# Reshaping a minibinder against a NERD domain-containing protein

The surface covered by this minibinder spanned strands, neighbouring loops and a helix face of a NERD domain-containing protein from Lentisphaerae bacterium RIFOXYA12_FULL_48_11. Nothing was measured in a lab: every structure was modelled and every effect judged by computation.

Target sequence: MVIPKEPVWKAAERRVGEALAGLLLDGYLIFNDIKFRYGNIDHVVVRPDGTFVLTETKSQTGRVTSDGRRILVNGRQLKTNPISQVMRSIRWVRNLAKRLFGKNPWIVAVLVFPNAKVNIKHSVKRVNVMDAKKLLDFIRSYSRRA

Starting binder: MKDKLKEEFKKIFKEHGADDEIIKRYYSGMDPMGELIFELQLEALGSDDEESYEEAFAYVKEIFSETAKKLFKVYKEKK

Folding the sequences together gives this model.
């Protein structure tokens, strides 16, 4: 049987979505694979306090680091800059939400590498980078800073 | 459009067995997201004719249904 007819990137995305389901009983909402003009947003988590957590999943294996500007996987840049990808999604969502609701929603960006070791302690250009093991604790414990 | 989305959310959640407390608990986060997802889909379609409105609305219904299924699977497993 050809077990992985599903691409590795899609399997990684699904695993992250399944992990996020652990938040559901605590009043979080989870939206997966949300289409917009310039692509898809893999997961949108809405916290009970109204914070939007936009989550993008990357399926690369190995070691994830940063030079402060870019994400490096095994010392190399990705073909598509994941920081730029996430920031485009955030800008589009923020601008639309401003038009619809008259105010900017609080949006947090997360980049998840479930198949890699993430050696990044903080964010890169305000995008929080982590493996899947830290994802739920990050979302639960995130604190807004004025 | 907000009223249509609100009623559709309630309908879908009730179909999965949600009581009023569960609907109230999750609706405050769904209200802005339903409208946002609808408008994002309209922009992706590139048109605002009636066919596009129906497609965008159907998309939001699918998203609400997917969310409800996952939530109530977790509720069932907790029992």
């Amino acid at each position: 049987m050809v077990i992985p007819k599903e691409p590795v990137w899609k399997a990684a995305e699904r695993r992250v979505g399944e992990a996020l389901a652990g938040l559901l009983l605590d009043g979080y909402l989870i939206f997966n694979d949300i289409k917009f003009r310039y692509g898809n947003i893999d997961h949108v988590v809405v916290r009970p306090d109204g914070t939007f957590v936009l989550t993008e999943t990357k399926s690369q294996t190995g070691r994830v680091t940063s030079d402060g500007r870019r994400i490096l996987v095994n010392g190399r840049q990705l073909k598509t800059n994941p920081i730029s990808q996430v920031m485009r999604s955030i800008r589009w969502v923020r601008n639309l939400a401003k038009r619809l609701f008259g105010k900017n929603p609080w949006i947090v960006a997360v980049l998840v590498f479930p198949n890699a070791k993430v050696n990044i302690k903080h964010s890169v250009k305000r995008v929080n980078v982590m493996d899947a093991k830290k994802l739920l604790d990050f979302i639960r414990s995130y604190s807004r800073r004025a | 459009m907000k009223d249509k989305l609100k009623e559709e959310f309630k309908k879908i959640f009730k179909e999965h067995g949600a009581d009023d407390e569960i609907i109230k608990r999750y609706y405050s986060g769904m209200d802005p997201m339903g409208e946002l997802i609808f408008e994002l889909q309209l922009e992706a379609l590139g048109s605002d004719d009636e066919e596009s409105y129906e497609e965008a609305f159907a998309y939001v219904k699918e998203i609400f249904s997917e969310t409800a299924k996952k939530l109530f699977k977790v509720y069932k497993e907790k029992k």

The binder's second helix lay across the target's strand residues Leu29, Phe31 and Phe52 and helix residues Trp92, Leu96, Leu100 and Phe101. Its third helix ran past the target's Asp33 to Lys35 loop and reached Leu24 and Leu25. Each variant was compared with the parent sequence, the best design up to that point.

## The strands and the helix face

The first variant, M30S, E35D, E66L and K70I, was predicted to impair binding severely. The binder's Met30 had rested on target Leu29 and Phe31, and its Glu35 on Phe101, while the other two positions only grazed the target. No reliable pose emerged, perhaps because the shorter, polar replacements left those greasy residues uncovered.

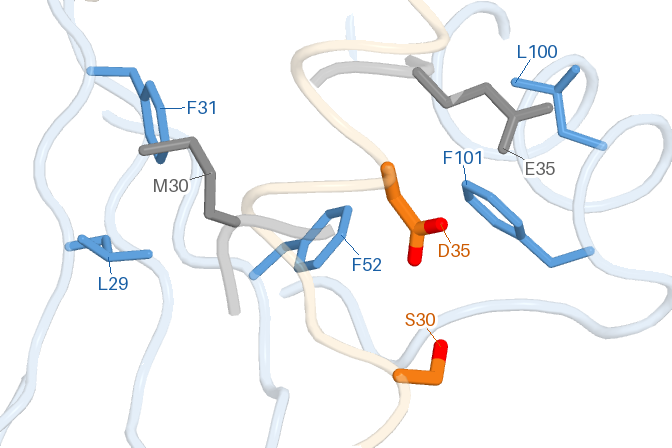
E35D and M30S overlaid on the parent's pose near target Leu29, Phe31 and Phe101, with old side chains gray, new ones orange and target residues blue. Here and below, any dashes link polar atoms that lie close in one sampled model; some don't hold up in repeat predictions, and the text doesn't count them.

Together, E35I, L40M, V74A and Y75L were predicted to improve binding and became the parent sequence. The binder's Ile35 replaced an acid against target Phe101, plausibly a better match for an aromatic ring. Its Met40 kept leucine's contacts with target Phe36 and Leu96 and also reached Ile34, while Ala74 and Leu75 still touched target Leu25. No single substitution could be credited.

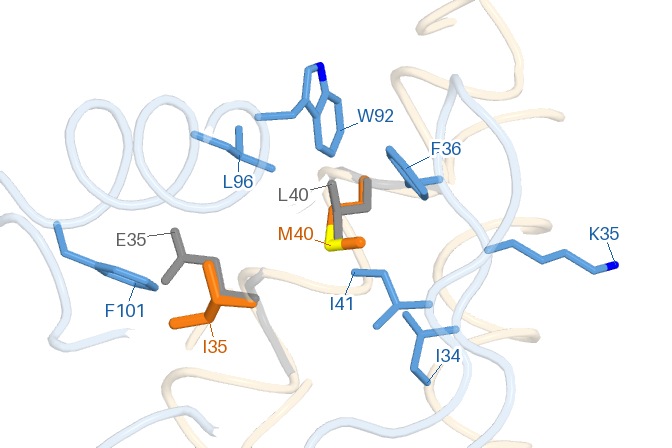
L40M and E35I beside target Ile34, Phe36, Leu96 and Phe101.

Combining I35V, M40F and Y59F was predicted to impair binding, even though the binder's Val35 added target Leu100 and its Phe40 added Trp92 and Val93. Without a hydroxyl, binder residue 59 lost its hydrogen bonds to the backbone of target Asp33 and Lys35. Binder Ile63 also left Ile34, and Thr67 lost its bond to the target's Ile30 backbone. The weakened hold along this edge may have outweighed the extra packing.

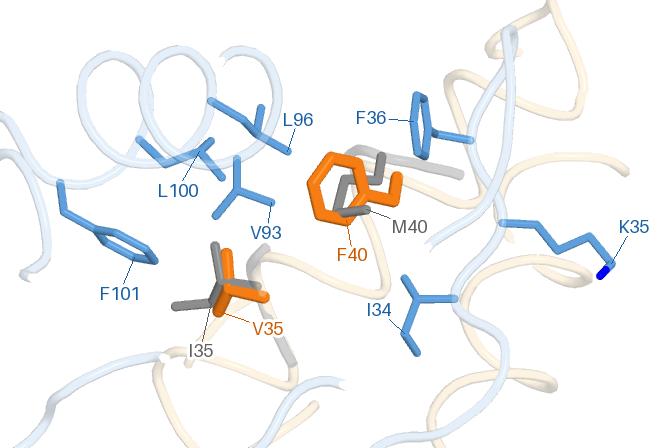
M40F and I35V among target Phe36, Val93, Leu96, Leu100 and Phe101.

A large predicted impairment of binding followed Y26R, L36I and I37R, and the model could not place the binder with confidence. In the parent, Tyr26 had hydrogen-bonded to the target's Leu24 backbone, Leu36 had sat against Phe52, Leu96 and Ala97, and Ile37 against Phe31 and Ile34. Arginine at 37 probably put a charge where little could compensate for it.

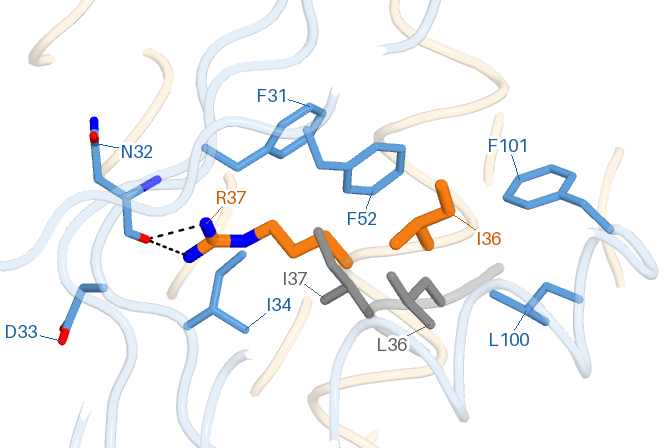
L36I and I37R near target Phe31, Ile34, Phe52 and Phe101.

L36R, E39D and M40L were also predicted to impair binding heavily, leaving no trustworthy pose. The binder's Glu39 had leaned on target Leu96 and Leu100, which aspartate might struggle to reach. Leucine at 40 had been tolerated at the start, so the likelier problem was arginine in the hydrophobic site of binder Leu36.

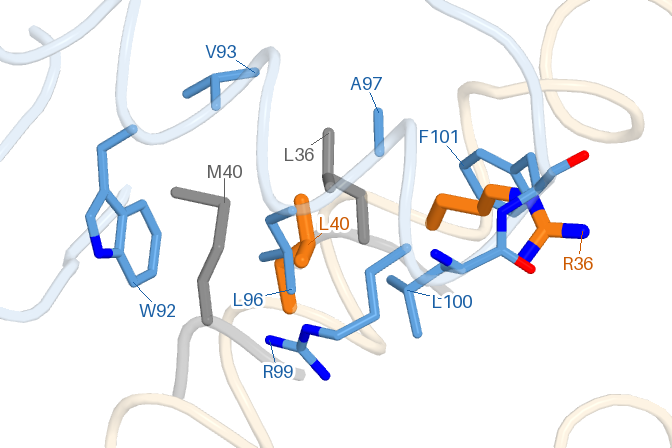
M40L and L36R overlaid on the parent's pose beside target Trp92, Leu96, Ala97 and Leu100.

With L36M, A44R and K70D, binding was predicted to improve, and all three were carried forward. The binder's Met36 added target Phe101 to leucine's former contacts. Where alanine had touched only target Phe36, Arg44 stretched along Lys35, Phe36 and Arg37, although this brought it near the like charge of Lys35. Binder Asp70, like the lysine before it, hardly met the target.

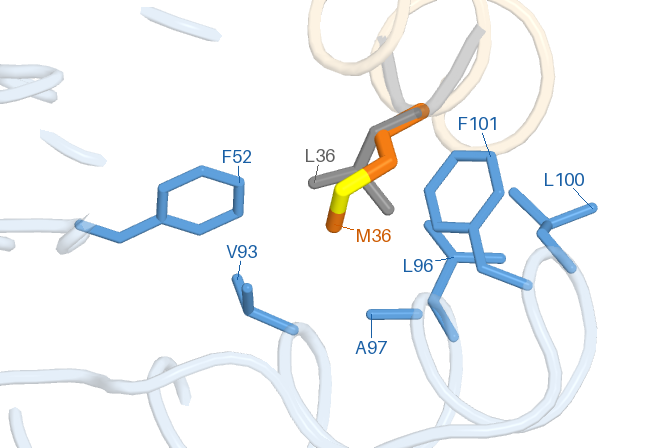
L36M among target Phe52, Leu96, Ala97 and Phe101.

The reversal M36L, made alone, was predicted to improve binding further and entered the parent sequence. Leucine touched the same target residues as methionine, including Phe101. Elsewhere, binder Met40 regained target Ile34 and Thr67 lost its bond to the Ile30 backbone. Leucine may simply have fitted with less flexibility to give up. The preceding gain therefore probably came from A44R, K70D or both.

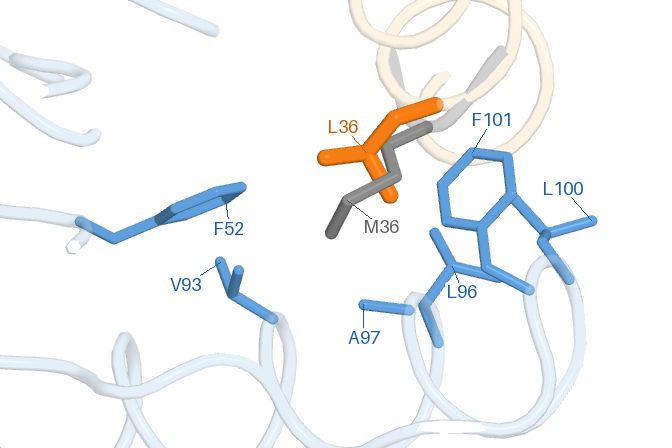
M36L with target Phe52, Leu96, Ala97 and Phe101.

## The strand edge and adjoining loop

The pair I63Y and E77R was predicted to impair binding. The binder's Tyr63 kept isoleucine's contacts with target Phe31 and Ile34 and added hydrogen bonds to the Asn32 and Asp33 backbone, but binder Met40 lost target Leu96. Binder position 77 made no lasting contact with either side chain.

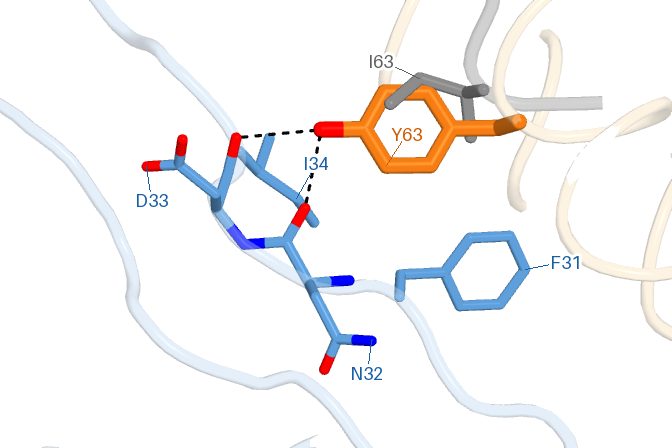
I63Y beside target Phe31, Asn32, Asp33 and Ile34.

For E39I, Q41D, E43S and K78V, the prediction was sharply impaired binding, with no dependable pose. The binder's Gln41 had bonded to the target's Lys35 backbone, and its Glu43 had lain on Trp92 and formed a salt bridge with Arg99. Binder Glu39 had covered target Leu96 and Leu100, and Lys78 had touched Leu25. The shorter replacements probably could not keep all these links.

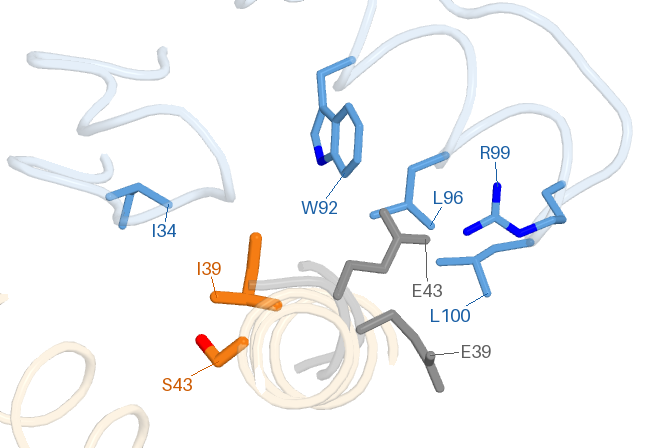
E43S and E39I overlaid on the parent's pose near target Trp92, Leu96, Arg99 and Leu100.

The aromatic substitutions Y26W, L36Y, E39F and M40Y were predicted to impair binding greatly, and the binder's placement became uncertain. Binder residues 36, 39 and 40 had all converged on target Leu96, so rings there may have crowded one another. Tryptophan also removed the tyrosine hydroxyl suited to bonding with the target's Leu24 backbone.

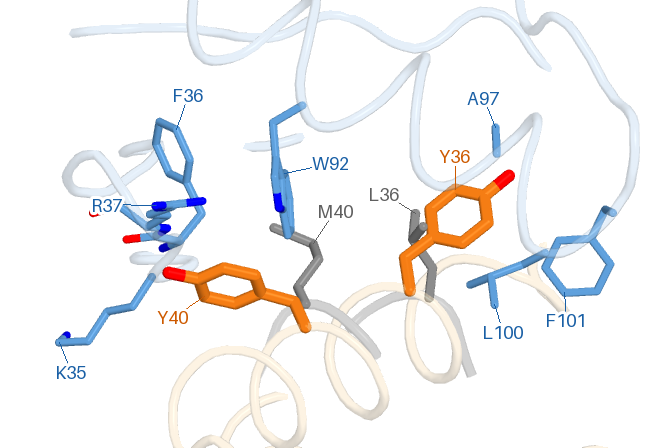
M40Y and L36Y near target Phe36, Trp92, Ala97 and Phe101.

On its own, I63Y was predicted to impair binding. The tyrosine again touched target Phe31 and Ile34 and bonded to the Asn32 and Asp33 backbone, while binder Met40 this time lost Ile34. Both Tyr63 variants thus disturbed Met40, suggesting that the larger ring shifted the neighbouring packing at a cost its hydrogen bonds did not repay.

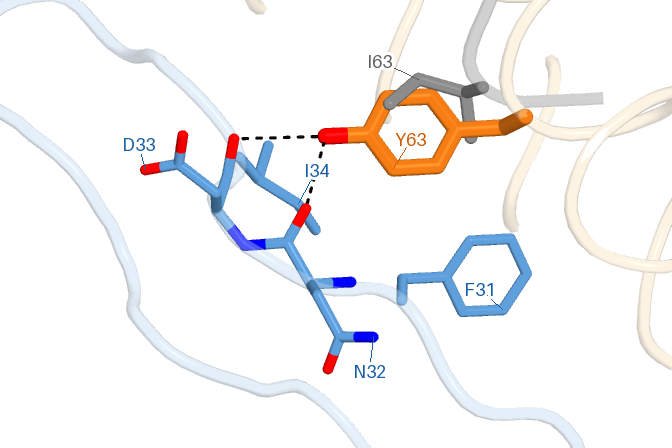
I63Y alone against target Phe31, Asn32, Asp33 and Ile34.

## The leucine patch, the strand core and the periphery

L71P was predicted to impair binding drastically. Proline still touched target Leu24, but binder Met30 lost Phe31 and Lys78 lost Leu25, while new contacts appeared with target Tyr28, Phe31 and Val44. Proline cannot donate a helical backbone hydrogen bond, so it probably distorted the binder's third helix.

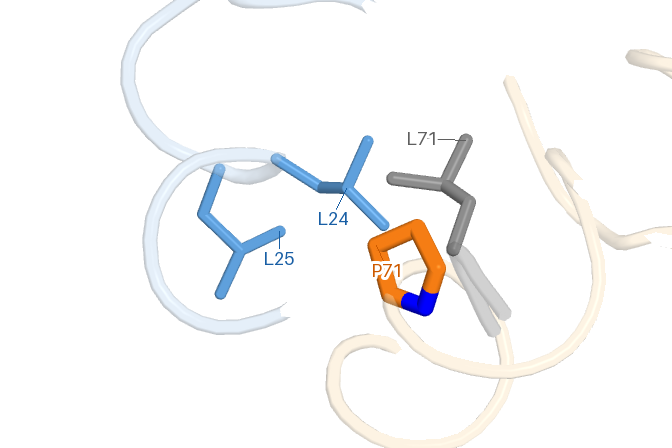
L71P next to target Leu24 and Leu25.

The variant with I22F, M33F and A68Q was predicted to impair binding substantially. The binder's Phe33 added target Ile34 and Val44 to methionine's contacts with Phe31, Val46 and Phe52. Its Phe22 newly reached target Leu25, and Gln68 stayed clear of the target. However, binder Met30 came away from both Leu29 and Phe31, so the added bulk may have displaced existing packing.

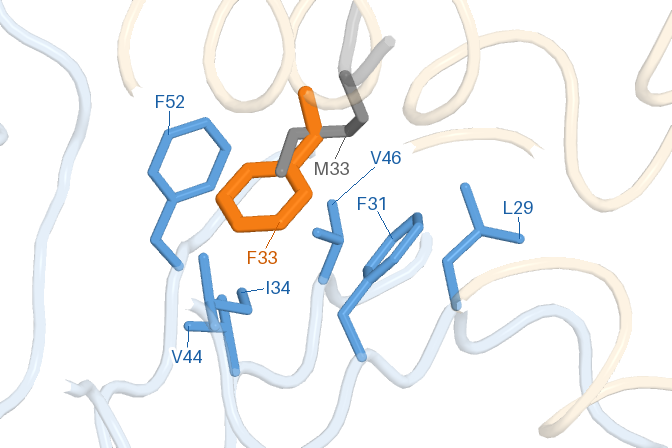
M33F among target Leu29, Phe31, Ile34, Val44, Val46 and Phe52.

K10R left predicted binding essentially unchanged and was not kept. This position in the binder's first helix had no steady contact with the target before or after, and the substitution preserved its charge.

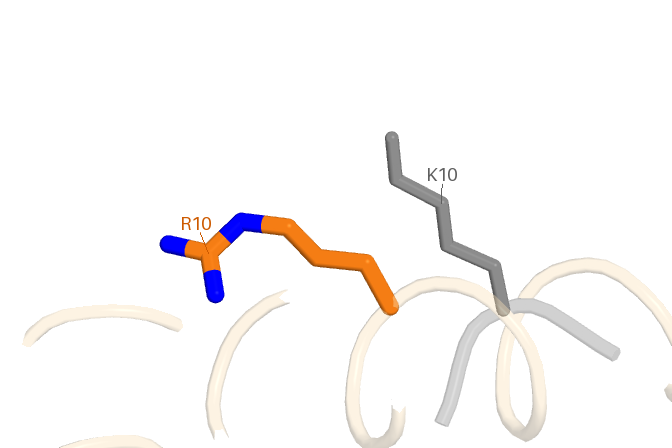
K10R, with no target residue near enough to be drawn.

## Around the target's Leu96 and Leu100

Binding was predicted to be strongly impaired by Y26I, L36M, E43L and R44L, which gave no credible pose. Methionine at 36 had been accommodated before, pointing to the other substitutions. These removed the binder groups that had bonded to the target's Leu24 backbone and paired with Arg99, and shortened the side chain lying along Lys35 to Arg37.

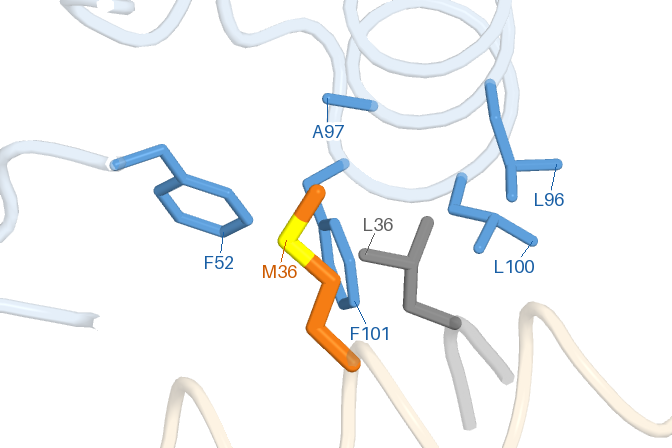
L36M near target Phe52, Leu96, Ala97, Leu100 and Phe101.

A18K with E39Q was predicted to impair binding. The binder's Gln39 touched target Leu96 and Leu100 as glutamate had, and its loop residue 18 stayed off the interface. Other contacts were gained, including binder Phe64 with target Phe31, so the contacts did not explain the decline.

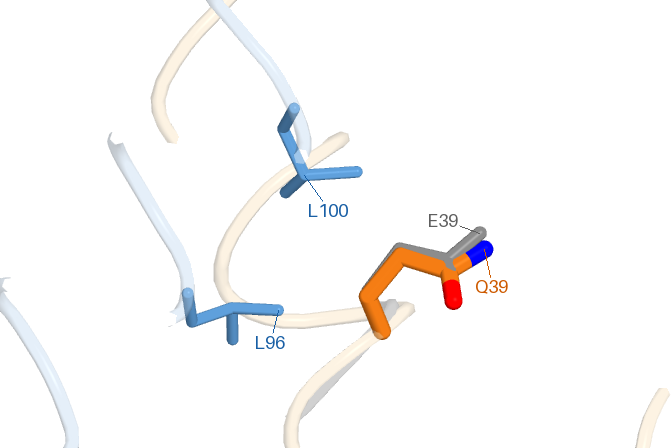
E39Q, from the variant with A18K, beside target Leu96 and Leu100.

Paired with P32V, E39Q was predicted to improve binding, and both substitutions were kept. The binder's Val32 touched target Phe101 as proline had, Gln39 stayed on Leu96 and Leu100, and Met33 gained target Val44. Replacing a proline may have let the second helix settle more closely. The two E39Q variants differed in outcome through their partner substitutions, leaving glutamine's own effect unknown.

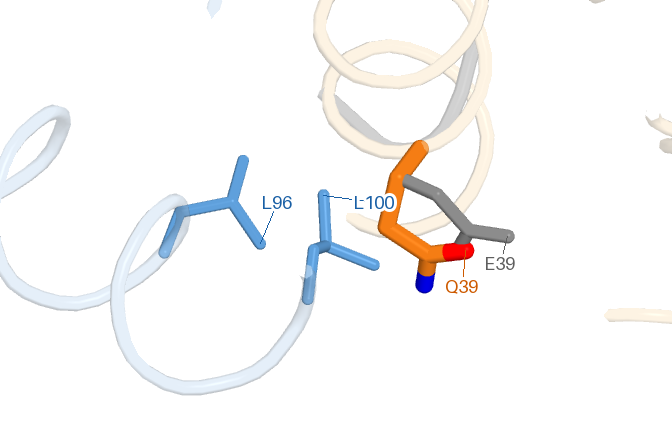
E39Q, from the variant with P32V, against target Leu96 and Leu100.

## The assembled interface

That variant was the best overall, with a confidently modelled interface and far better predicted binding than the start. It carried P32V, E35I, E39Q, L40M, A44R, K70D, V74A and Y75L.

Final binder: MKDKLKEEFKKIFKEHGADDEIIKRYYSGMDVMGILIFQMQLERLGSDDEESYEEAFAYVKEIFSETAKDLFKALKEKK

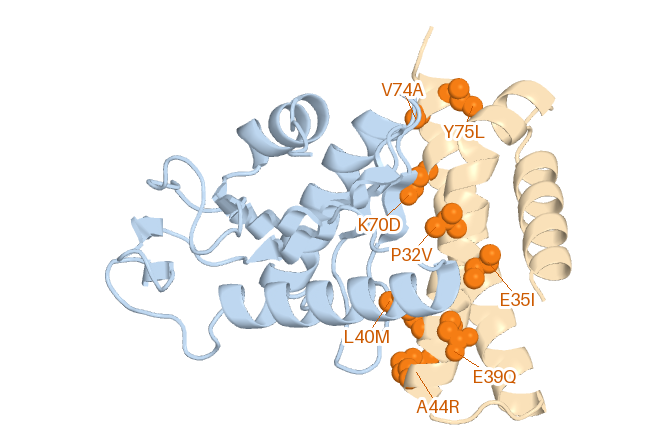
The whole final complex, with the target pale blue, the binder pale orange and side chains that differ from the start as orange spheres.

The predictions favored medium-sized hydrophobic side chains at the centre: binder Met30, Met33, Ile37 and Ile63 around target Phe31, Leu36 and Met40 against Leu96, and Val32 and Ile35 on Phe101. Leucine over methionine at 36 and isoleucine over tyrosine at 63 were each supported by a single substitution.

At the rim, the favored designs kept binder Tyr26, Gln41 and Tyr59 bonded to the target's backbone, Glu43 paired with target Arg99, and a long Arg44 along the Lys35 to Arg37 loop. Binder Leu71, Ala74 and Leu75 covered target Leu24 and Leu25. The predictions argued against proline at 71 and, from combined substitutions only, against charges at 36 or 37, aromatic bulk at 33, 36 or 40, and removal of the rim's polar groups.